# A Helical Minibinder on the Surface of SulA

The surface at issue is a mixed one: a strand edge rich in greasy side chains, with a tryptophan at its center, bordered by a helix that carries a lysine and histidines, and by loops that add a glycine, a threonine and an acidic residue. It belongs to SulA, a bacterial protein that halts cell division by inhibiting FtsZ. The version used here comes from Oceanospirillaceae. The binder is an 86-residue minibinder that covers this surface mainly with two of its helices, helix 2 and helix 4.

Target sequence: MIQVRNHRGRSHLGLLPKTENNQIHQKTTSAKADFGKITEIVTSSGELNDIPLLMPLLAQLSHEDRWFAWISPPVNLPRSLLENAGIDLSKVILLYPDAQHSVLHLAKKALSAGTCHAVISWAEEISEHEIKNLEQSAQLGRSNGILIRRRHHH

Starting binder sequence: GRERERRAEEALETLARAIEAGVPEDSEELIKAANAAVRAASRQEDPEVRRRLGRRLERVVDIGDEKGVLDSVQVYILRKVAKKLQ

Computed backbone of the complex, before any changes:
């Protein structure tokens, strides 16, 4: 069973609302509206197949001018599954934590580097303070982040 | 064409100058230069041009690593890009 829940209270899902951008032509320069956001997706399983809108989103993000960083993706991702979904793996940078670099450190640097327009991370729960820090990194790098974590049931 | 290639070379030179000047990795200037260089190199349709730009990017990253102006994740990311361009 898959449940997607917004724990932030803002009701914004982040990366797909294009009608909002079109409706604000009269007030804003549109250059800043499309970056600096962190979207959290909570799932019961954590697997890519259990989030039906995720594969199309990953495919879309892999066809941009800049690079797409993946941090700690699930180890059982068949290349053929990803390519059949339309993902251009040649534009994907795989990053893995090690003794010197935590998931949070990698996410912060990848979001702020300027090389990537998008970062997706499979991570344990990240506090609101840490999410605000990631938002600042995304603003600096003109990028967006997606955090996927597994919901804990009682 | 040749004008797109010259723009890509200019973007790489701008990144090289930012690294040589010792601009901190998370500064707006370095981020803008990295954005421009990656975009310009990624737009090249000619494989020989892309490979040459990728080799140049790798040399610029090596200099940044040697000078200590790029941290280990920045070097890792930019080397991955440079290799995929080659």
């Amino acid at each position: 069973m898959i449940q997607v829940r917004n724990h932030r209270g803002r009701s914004h899902l982040g990366l797909l609302p294009k009608t909002e951008n079109n409706q604000i032509h009269q007030k804003t320069t549109s250059a800043k509206a499309d970056f600096g956001k962190i979207t959290e997706i909570v799932t019961s399983s954590g697997e890519l197949n259990d989030i039906p809108l995720l594969m199309p989103l990953l495919a879309q993000l892999s066809h941009e001018d800049r690079w797409f960083a993946w941090i700690s993706p699930p180890v059982n991702l068949p290349r053929s599954l990803l390519e059949n979904a339309g993902i251009d793996l040649s534009k994907v940078i795989l990053l893995y934590p090690d003794a010197q670099h935590s998931v949070l450190h990698l996410a912060k640097k990848a979001l702020s580097a300027g090389t990537c327009h998008a970062v997706i991370s499979w991570a344990e729960e990240i506090s609101e303070h840490e999410i605000k820090n990631l938002e600042q990194s995304a603003q600096l790098g003109r990028s967006n982040g997606i955090l996927i974590r597994r919901r804990h049931h009682h | 064409g040749r004008e797109r290639e010259r723009r890509a070379e200019e973007a790489l030179e701008t990144l090289a100058r930012a690294i040589e000047a010792g601009v901190p990795e998370d500064s707006e200037e370095l981020i803008k230069a990295a954005n421009a260089a990656v975009r310009a190199a990624s737009r090249q349709e000619d494989p020989e041009v892309r490979r040459r730009l990728g080799r140049r990017l790798e040399r610029v990253v090596d200099i940044g690593d040697e000078k200590g102006v790029l941290d280990s994740v920045q070097v890792y990311i930019l080397r991955k890009v440079a290799k995929k361009l080659q």

Structures and outcomes alike were computed, never measured: what is called stronger or weaker here reflects predicted interfaces, not affinities from an experiment.

In the modelled starting complex, helix 4 of the binder lay over the greasy strand. Its Y76, I77, K80, V81, K84 and L85 met target residues W67, I93 and L95, while V73 reached target H101, H105, L106 and K109. Helix 2 ran past the loops, with I31 against target L140, N35 against G114 and V38 against T115. Charge framed the patch: binder E25 and D71 paired with target K109, and binder R43 with target D65. This design was the first baseline.

## 1. E28->M and S42->V

This mutant carried two swaps on helix 2, E28->M and S42->V, and was predicted to bind far more weakly, so the baseline stayed. In the baseline, E28 had no steady partner on the target, and S42 only grazed target D65, W67 and K91. The mutant gave no placement reliable enough to read new contacts from. Both swaps replaced a polar side chain with a greasy one, which may have suited these margins poorly, but the pair cannot be separated.

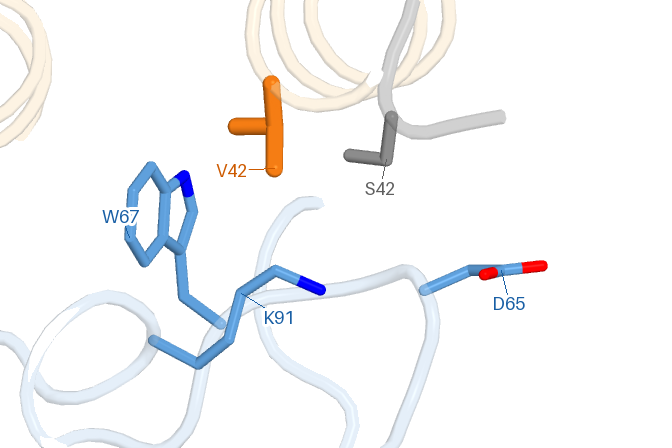
Close-up of S42->V on the binder, with the old side chain gray, the new one orange, and target residues D65, W67 and K91 blue. Here and below, any dashes link polar atoms that lie close in one sampled model; the text counts only contacts that most of the models share.

## 2. K84->L

Here a single swap, K84->L, fell near the end of helix 4. Predicted affinity dropped sharply, and the baseline was kept. K84 had lain against target W67 and S90 and hydrogen-bonded to the backbone of L89 and V92. Leucine is greasy enough to sit beside a tryptophan, but it has no charge and cannot form hydrogen bonds through its side chain. Losing those bonds probably mattered, though the mutant's own pose was too uncertain to confirm it.

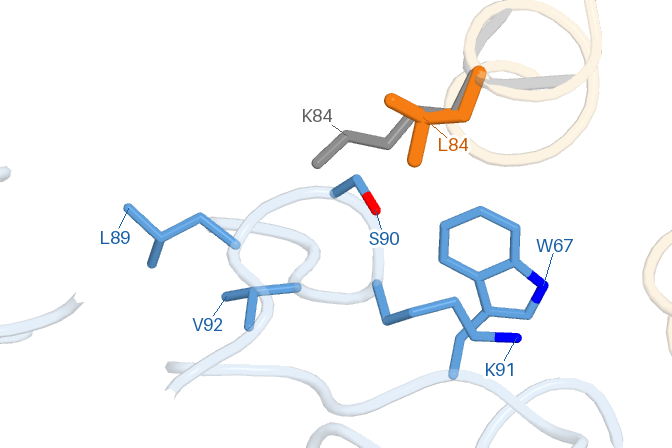
K84->L laid onto the earlier design's pose, with target residues W67, L89, S90, K91 and V92 drawn.

## 3. K80->Q

The K80->Q swap, also on helix 4, was predicted to strengthen binding, and this mutant became the new baseline. K80 had rested against target I93. Glutamine kept that contact and added a hydrogen bond to the backbone of target L94. A neutral, polar side chain that can both touch a greasy neighbor and bond to the strand's backbone likely suited this spot better than a charged one.

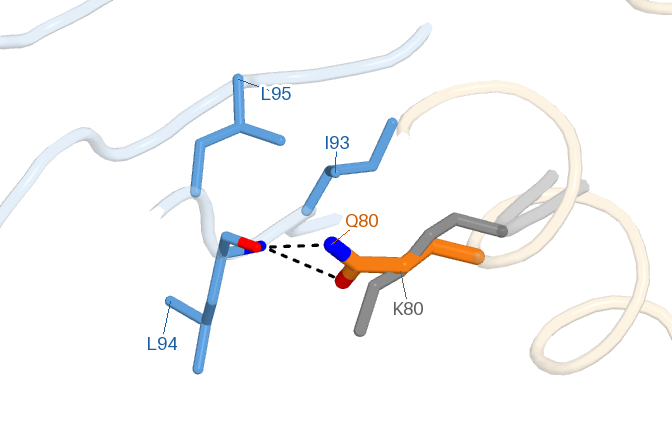
Close-up of K80->Q on the binder, beside target residues I93, L94 and L95.

## 4. I77->F

With Q80 in place, the next mutant made the swap I77->F in the middle of helix 4. It was predicted to bind far more weakly, leaving the baseline unchanged. I77 had touched target L95, A110 and T115. Phenylalanine is just as greasy but larger and aromatic, so greasiness alone cannot have been what the position needed. Bulk is the likelier problem, although no dependable pose was available to show where the ring would go.

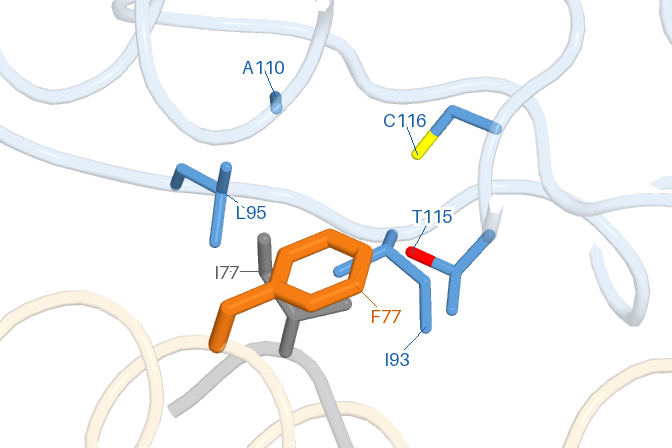
Close-up of I77->F on the binder, with target residues I93, L95, A110, T115 and C116.

## 5. V73->L

V73->L changed the first part of helix 4 by a single extra carbon. Even so, predicted affinity fell steeply, and the baseline held. V73 had contacted target H101, L106 and K109, a mixture of greasy and polar neighbors. Leucine keeps the greasy character, which points to size as the probable difficulty. The contacts of the mutant could not be read with any confidence.

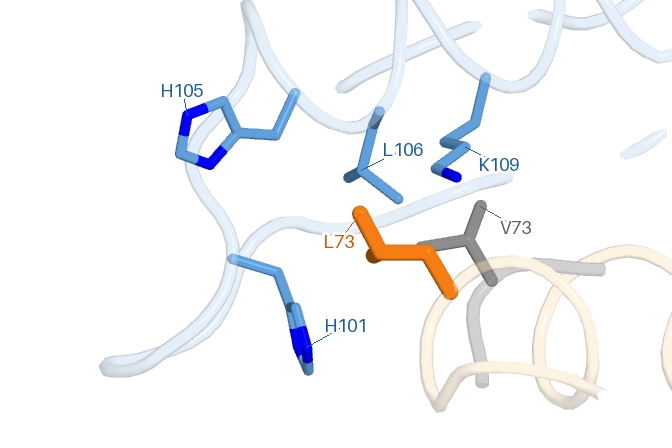
Close-up of V73->L on the binder, with target residues H101, H105, L106 and K109.

## 6. R39->D

On helix 2, the swap R39->D reversed a charge. The mutant was predicted to bind more tightly and replaced the baseline. R39 had formed a salt bridge with target D65, but it also lay against target R66, which carries the same positive charge. D39 gave up that salt bridge and made only slight contact with D65. The gain therefore did not come from more contacts; relief from the repulsion between two arginines is a plausible reason.

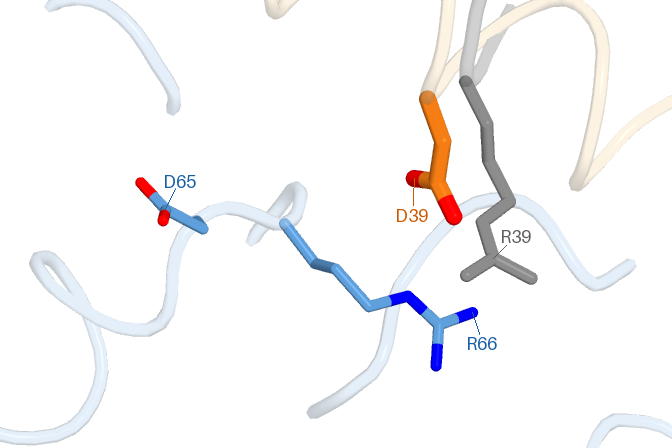
Close-up of R39->D on the binder, near target residues D65 and R66.

## 7. D39->W

The same position was changed again, now by the swap D39->W. This mutant was predicted to bind much more weakly, so D39 remained in the baseline. The aspartate had made only light contact with target D65, which might suggest a position open to anything. Tryptophan, however, is large and uncharged, and it probably fitted poorly beside the charged pair D65 and R66. Its modelled position was not reliable.

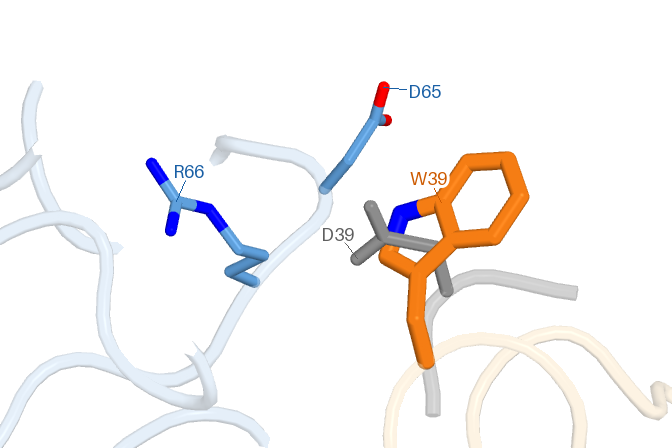
Close-up of D39->W on the binder, near target residues D65 and R66.

## 8. D26->A and I77->M

Two swaps came together in this mutant: D26->A in a loop and I77->M on helix 4. Together they were predicted to weaken binding greatly, and the baseline was retained. D26 had no steady contact with the target, whereas I77 touched target L95, A110 and T115. Methionine is greasy but longer and more flexible than isoleucine, which may have disturbed that contact. Still, neither swap was tested alone here, and no trustworthy pose emerged, so the blame stays shared.

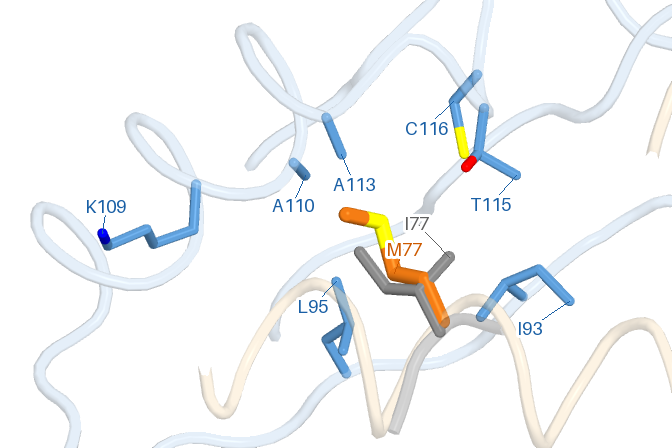
I77->M laid onto the earlier design's pose, with target residues I93, L95, K109, A110, A113, T115 and C116.

## 9. D71->E

D71->E, in the loop just before helix 4, preserved the negative charge and lengthened the side chain. The predicted loss of affinity was nonetheless large, and the baseline did not change. D71 had both touched target K109 and formed a salt bridge with it. Since glutamate carries the same charge, the extra length is the likely cause, perhaps because it spoiled a close fit. The prediction offered no firm pose against which to check this.

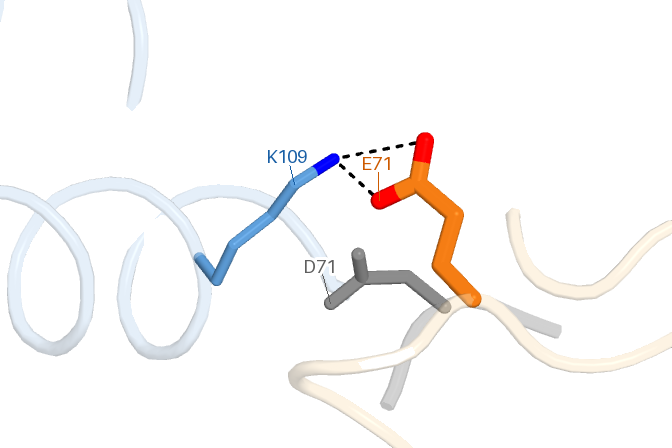
Close-up of D71->E on the binder, with target residue K109.

## 10. N35->H and L78->V

This mutant joined N35->H on helix 2 with L78->V on helix 4. It was predicted to bind far more weakly, and the baseline stood. N35 had sat against target G114, while L78 made light contact with target T115. One swap added a bulky ring and the other trimmed a greasy side chain, so crowding and lost contact are both possible explanations. With the two combined and the pose uncertain, neither can be singled out.

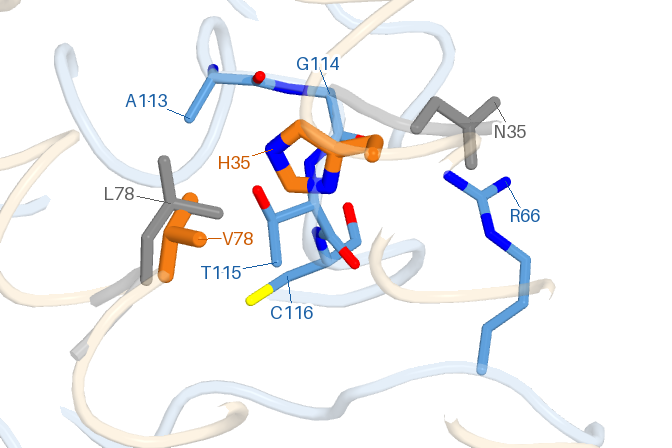
N35->H and L78->V laid onto the earlier design's pose, with target residues R66, A113, G114, T115 and C116.

## 11. V81->N

V81->N placed a polar amide on helix 4 in a side chain of similar size. Binding was predicted to weaken severely, so V81 stayed in the baseline. The valine had touched target W67 and I93, both greasy. Asparagine is close to valine in bulk but prefers water or hydrogen-bonding partners, and this mismatch of polarity is the probable reason. No confident arrangement of the mutant was obtained.

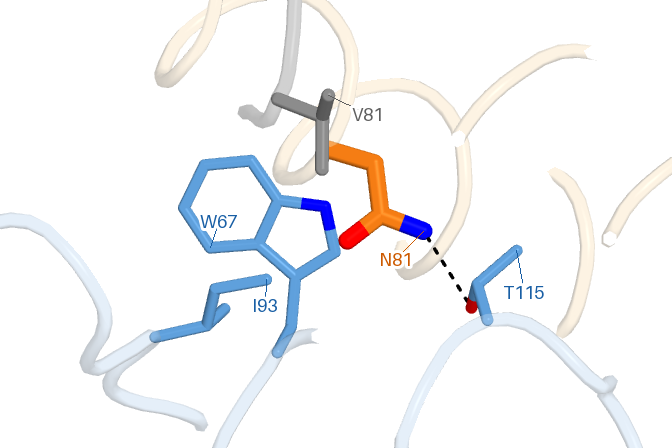
Close-up of V81->N on the binder, with target residues W67, I93 and T115.

## 12. V73->M and Y76->F

Two neighboring swaps on helix 4, V73->M and Y76->F, made up this mutant. Predicted affinity fell far below that of the baseline, which was kept. V73 had touched target H101, L106 and K109; Y76 had lain against target L95 and hydrogen-bonded to the backbone of L94. Phenylalanine lacks the hydroxyl needed for that bond, and methionine is larger than valine. V73->L had already proved costly by itself, so the part played by Y76->F remains open.

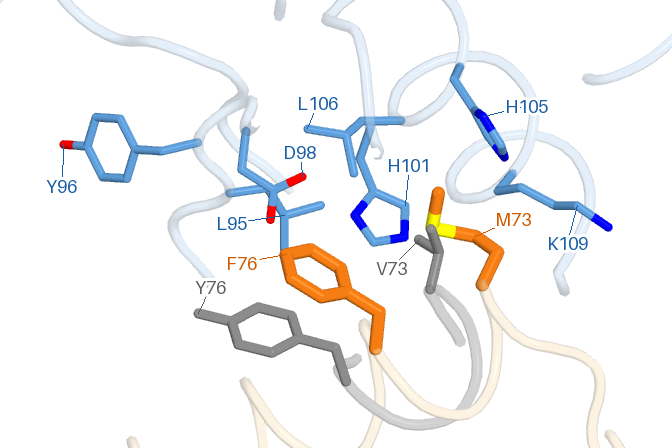
Close-up of V73->M and Y76->F on the binder, with target residues L95, Y96, D98, H101, H105, L106 and K109.

## 13. I31->F

Back on helix 2, the swap was I31->F. The mutant was predicted to bind far more weakly than the baseline, which carried on unaltered. I31 had rested against target L140. Phenylalanine is also greasy, so its larger, flat ring is the more likely source of trouble than any change of polarity. How the ring met the target could not be established from the uncertain model.

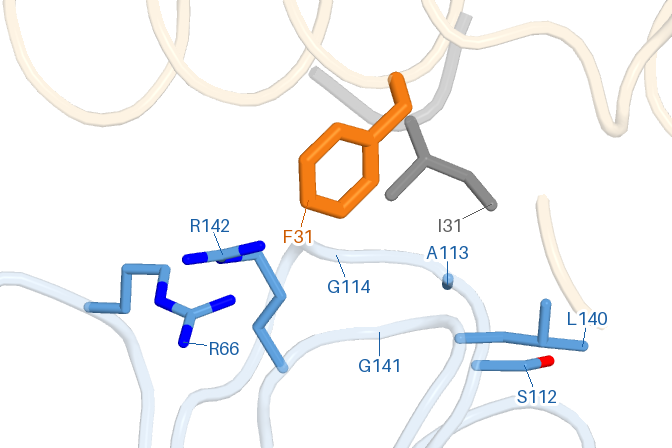
Close-up of I31->F on the binder, with target residues R66, S112, A113, G114, L140, G141 and R142.

## 14. S72->R

S72->R put a long, positively charged side chain at the start of helix 4. Predicted affinity was about the same, and the baseline was not replaced. S72 had hydrogen-bonded to target H101; R72 lay against that histidine instead. Elsewhere, binder V38 lost its contact with target W67. One contact at H101 seems to have stood in for another, which may explain why so little changed.

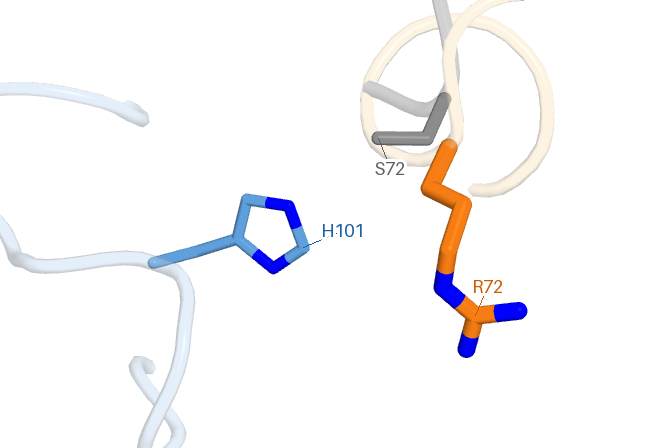
Close-up of S72->R on the binder, with target residue H101.

## 15. I31->V and N35->S

This mutant made two swaps one helical turn apart on helix 2, I31->V and N35->S. It was predicted to bind more tightly and became the new baseline. V31 kept the contact with target L140. S35 stayed against target G114 and added a hydrogen bond to its backbone, while binder V81 lost its contact with I93. Both new side chains are smaller than the old, which may have eased the fit, but the improvement belongs to the pair.

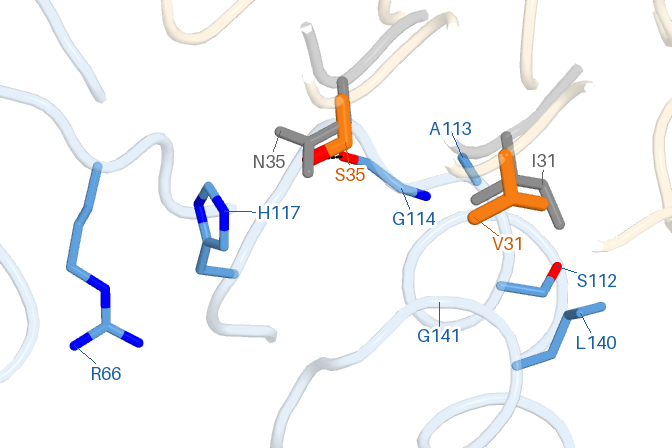
Close-up of I31->V and N35->S on the binder, with target residues R66, S112, A113, G114, H117, L140 and G141.

## 16. K84->R

K84->R exchanged one positive side chain for another on helix 4. Predicted affinity hardly moved, and the baseline remained in place. K84 had touched target W67 and I93. R84 held on to W67, gave up I93 and hydrogen-bonded to the backbone of target S90 and V92. Binder D39 also gained a salt bridge with target R66, while L78 lost T115 and L85 lost W67. These gains and losses may have roughly canceled.

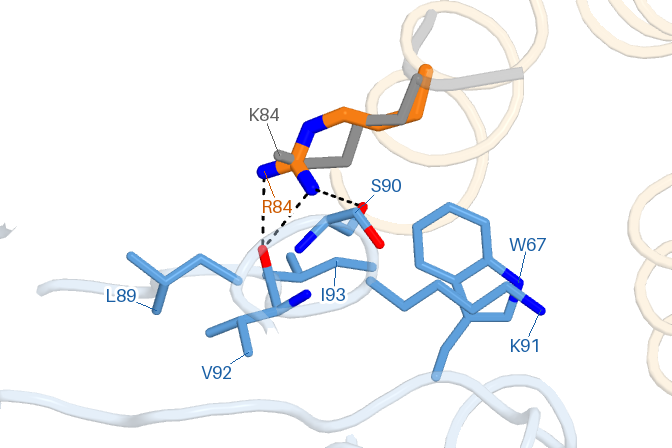
Close-up of K84->R on the binder, with target residues W67, L89, S90, K91, V92 and I93.

## 17. L85->F

Next to it, the swap L85->F was predicted to weaken binding by a wide margin, so leucine stayed in the baseline. F85 still touched target W67, just as L85 had. The differences lay elsewhere: the salt bridge between binder D71 and target K109 disappeared, as did the contacts of S42 with W67 and of L78 with T115, while K84 gained a hydrogen bond to the backbone of S90. The larger ring may have shifted the binder slightly.

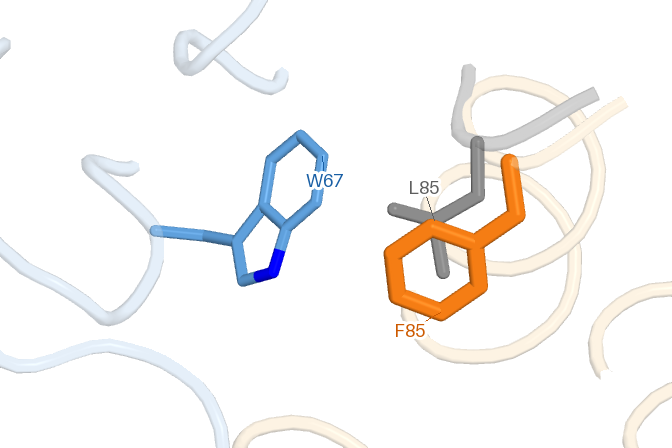
Close-up of L85->F on the binder, with target residue W67.

## 18. E28->R

E28->R reversed the charge at a marginal position on helix 2. The mutant was predicted to bind far more weakly, and the baseline was left alone. E28 had made only light contact with target L140 and R142; R28 kept a faint contact with L140 alone. Placing a positive charge near target R142 was probably unfavorable, though such slender contacts hardly account for so large a drop.

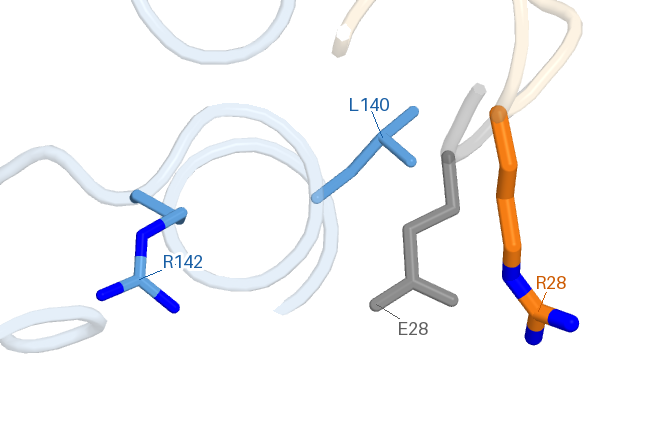
Close-up of E28->R on the binder, with target residues L140 and R142.

## 19. V81->Y

In this mutant the swap V81->Y set an aromatic side chain on helix 4. Its predicted affinity was about equal to that of the baseline, which was kept. V81 had touched only target W67, whereas Y81 reached W67, I93 and T115. Against that, S35 lost both its contact and its hydrogen bond at target G114, and V31 moved from L140 to A113. What the larger side chain won locally was probably offset on helix 2.

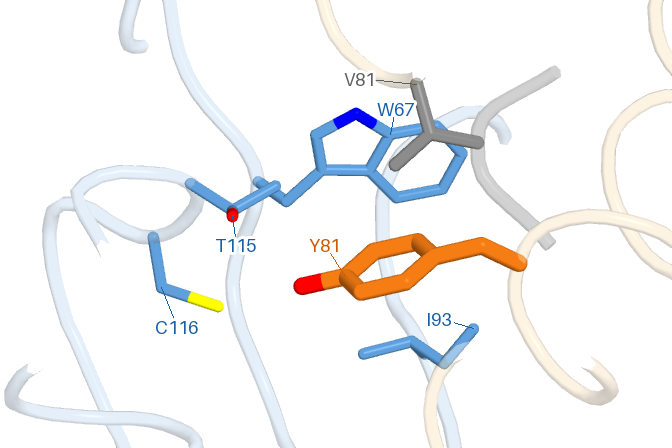
Close-up of V81->Y on the binder, with target residues W67, I93, T115 and C116.

## The resulting design

The best design overall was the baseline set by the I31->V and N35->S mutant. It differed from the start by four swaps, K80->Q, R39->D, I31->V and N35->S, and was predicted to bind far more tightly than the starting design, with a confidently modelled interface.

Final binder sequence: GRERERRAEEALETLARAIEAGVPEDSEELVKAASAAVDAASRQEDPEVRRRLGRRLERVVDIGDEKGVLDSVQVYILRQVAKKLQ

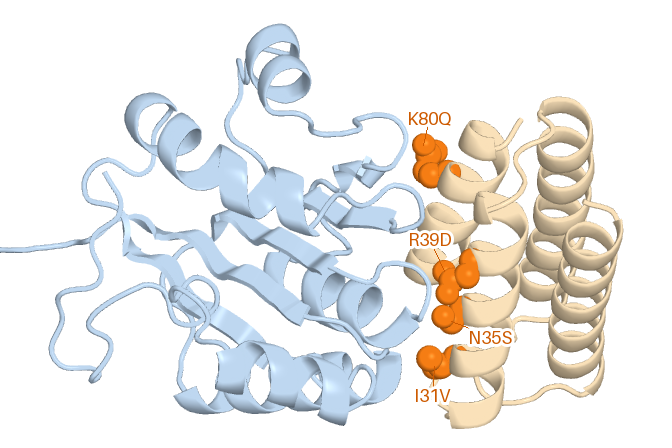
The whole final complex, with the target pale blue, the binder pale orange, and the side chains that differ from the start shown as orange spheres.

## What this surface wants from a binder

The predictions favor a compact, greasy helix 4 over target W67, I93 and L95. Valine at 73, isoleucine at 77 and leucine at 85 all lost heavily when replaced by larger greasy side chains, although the methionine swaps came with other changes. Position 81 needs greasy or aromatic character: tyrosine was tolerated there, asparagine was not.

Along the rim of the strand, polar reach is favored. Position 84 wants a positive side chain, lysine or arginine, rather than leucine, and glutamine at 80 is preferred to lysine. Position 72 accepts either serine or arginine beside target H101.

On helix 2, small side chains are favored near target L140 and G114. Valine at 31 and serine at 35 did well together, while phenylalanine at 31 did badly. Charge needs matching to the neighborhood: aspartate at 39, near target R66, was favored over arginine and tryptophan, and glutamate at 28 over arginine. Aspartate at 71 is best left as it is, since even glutamate was costly opposite target K109.

What to avoid, then, is added bulk in the close-fitting positions, polar amides against the greasy strand, and positive charge beside the target's arginines. The separate roles of S42, Y76 and L78 remain unsettled, because they were changed only alongside other residues, and the salt bridges from E25 and R43 were never tested.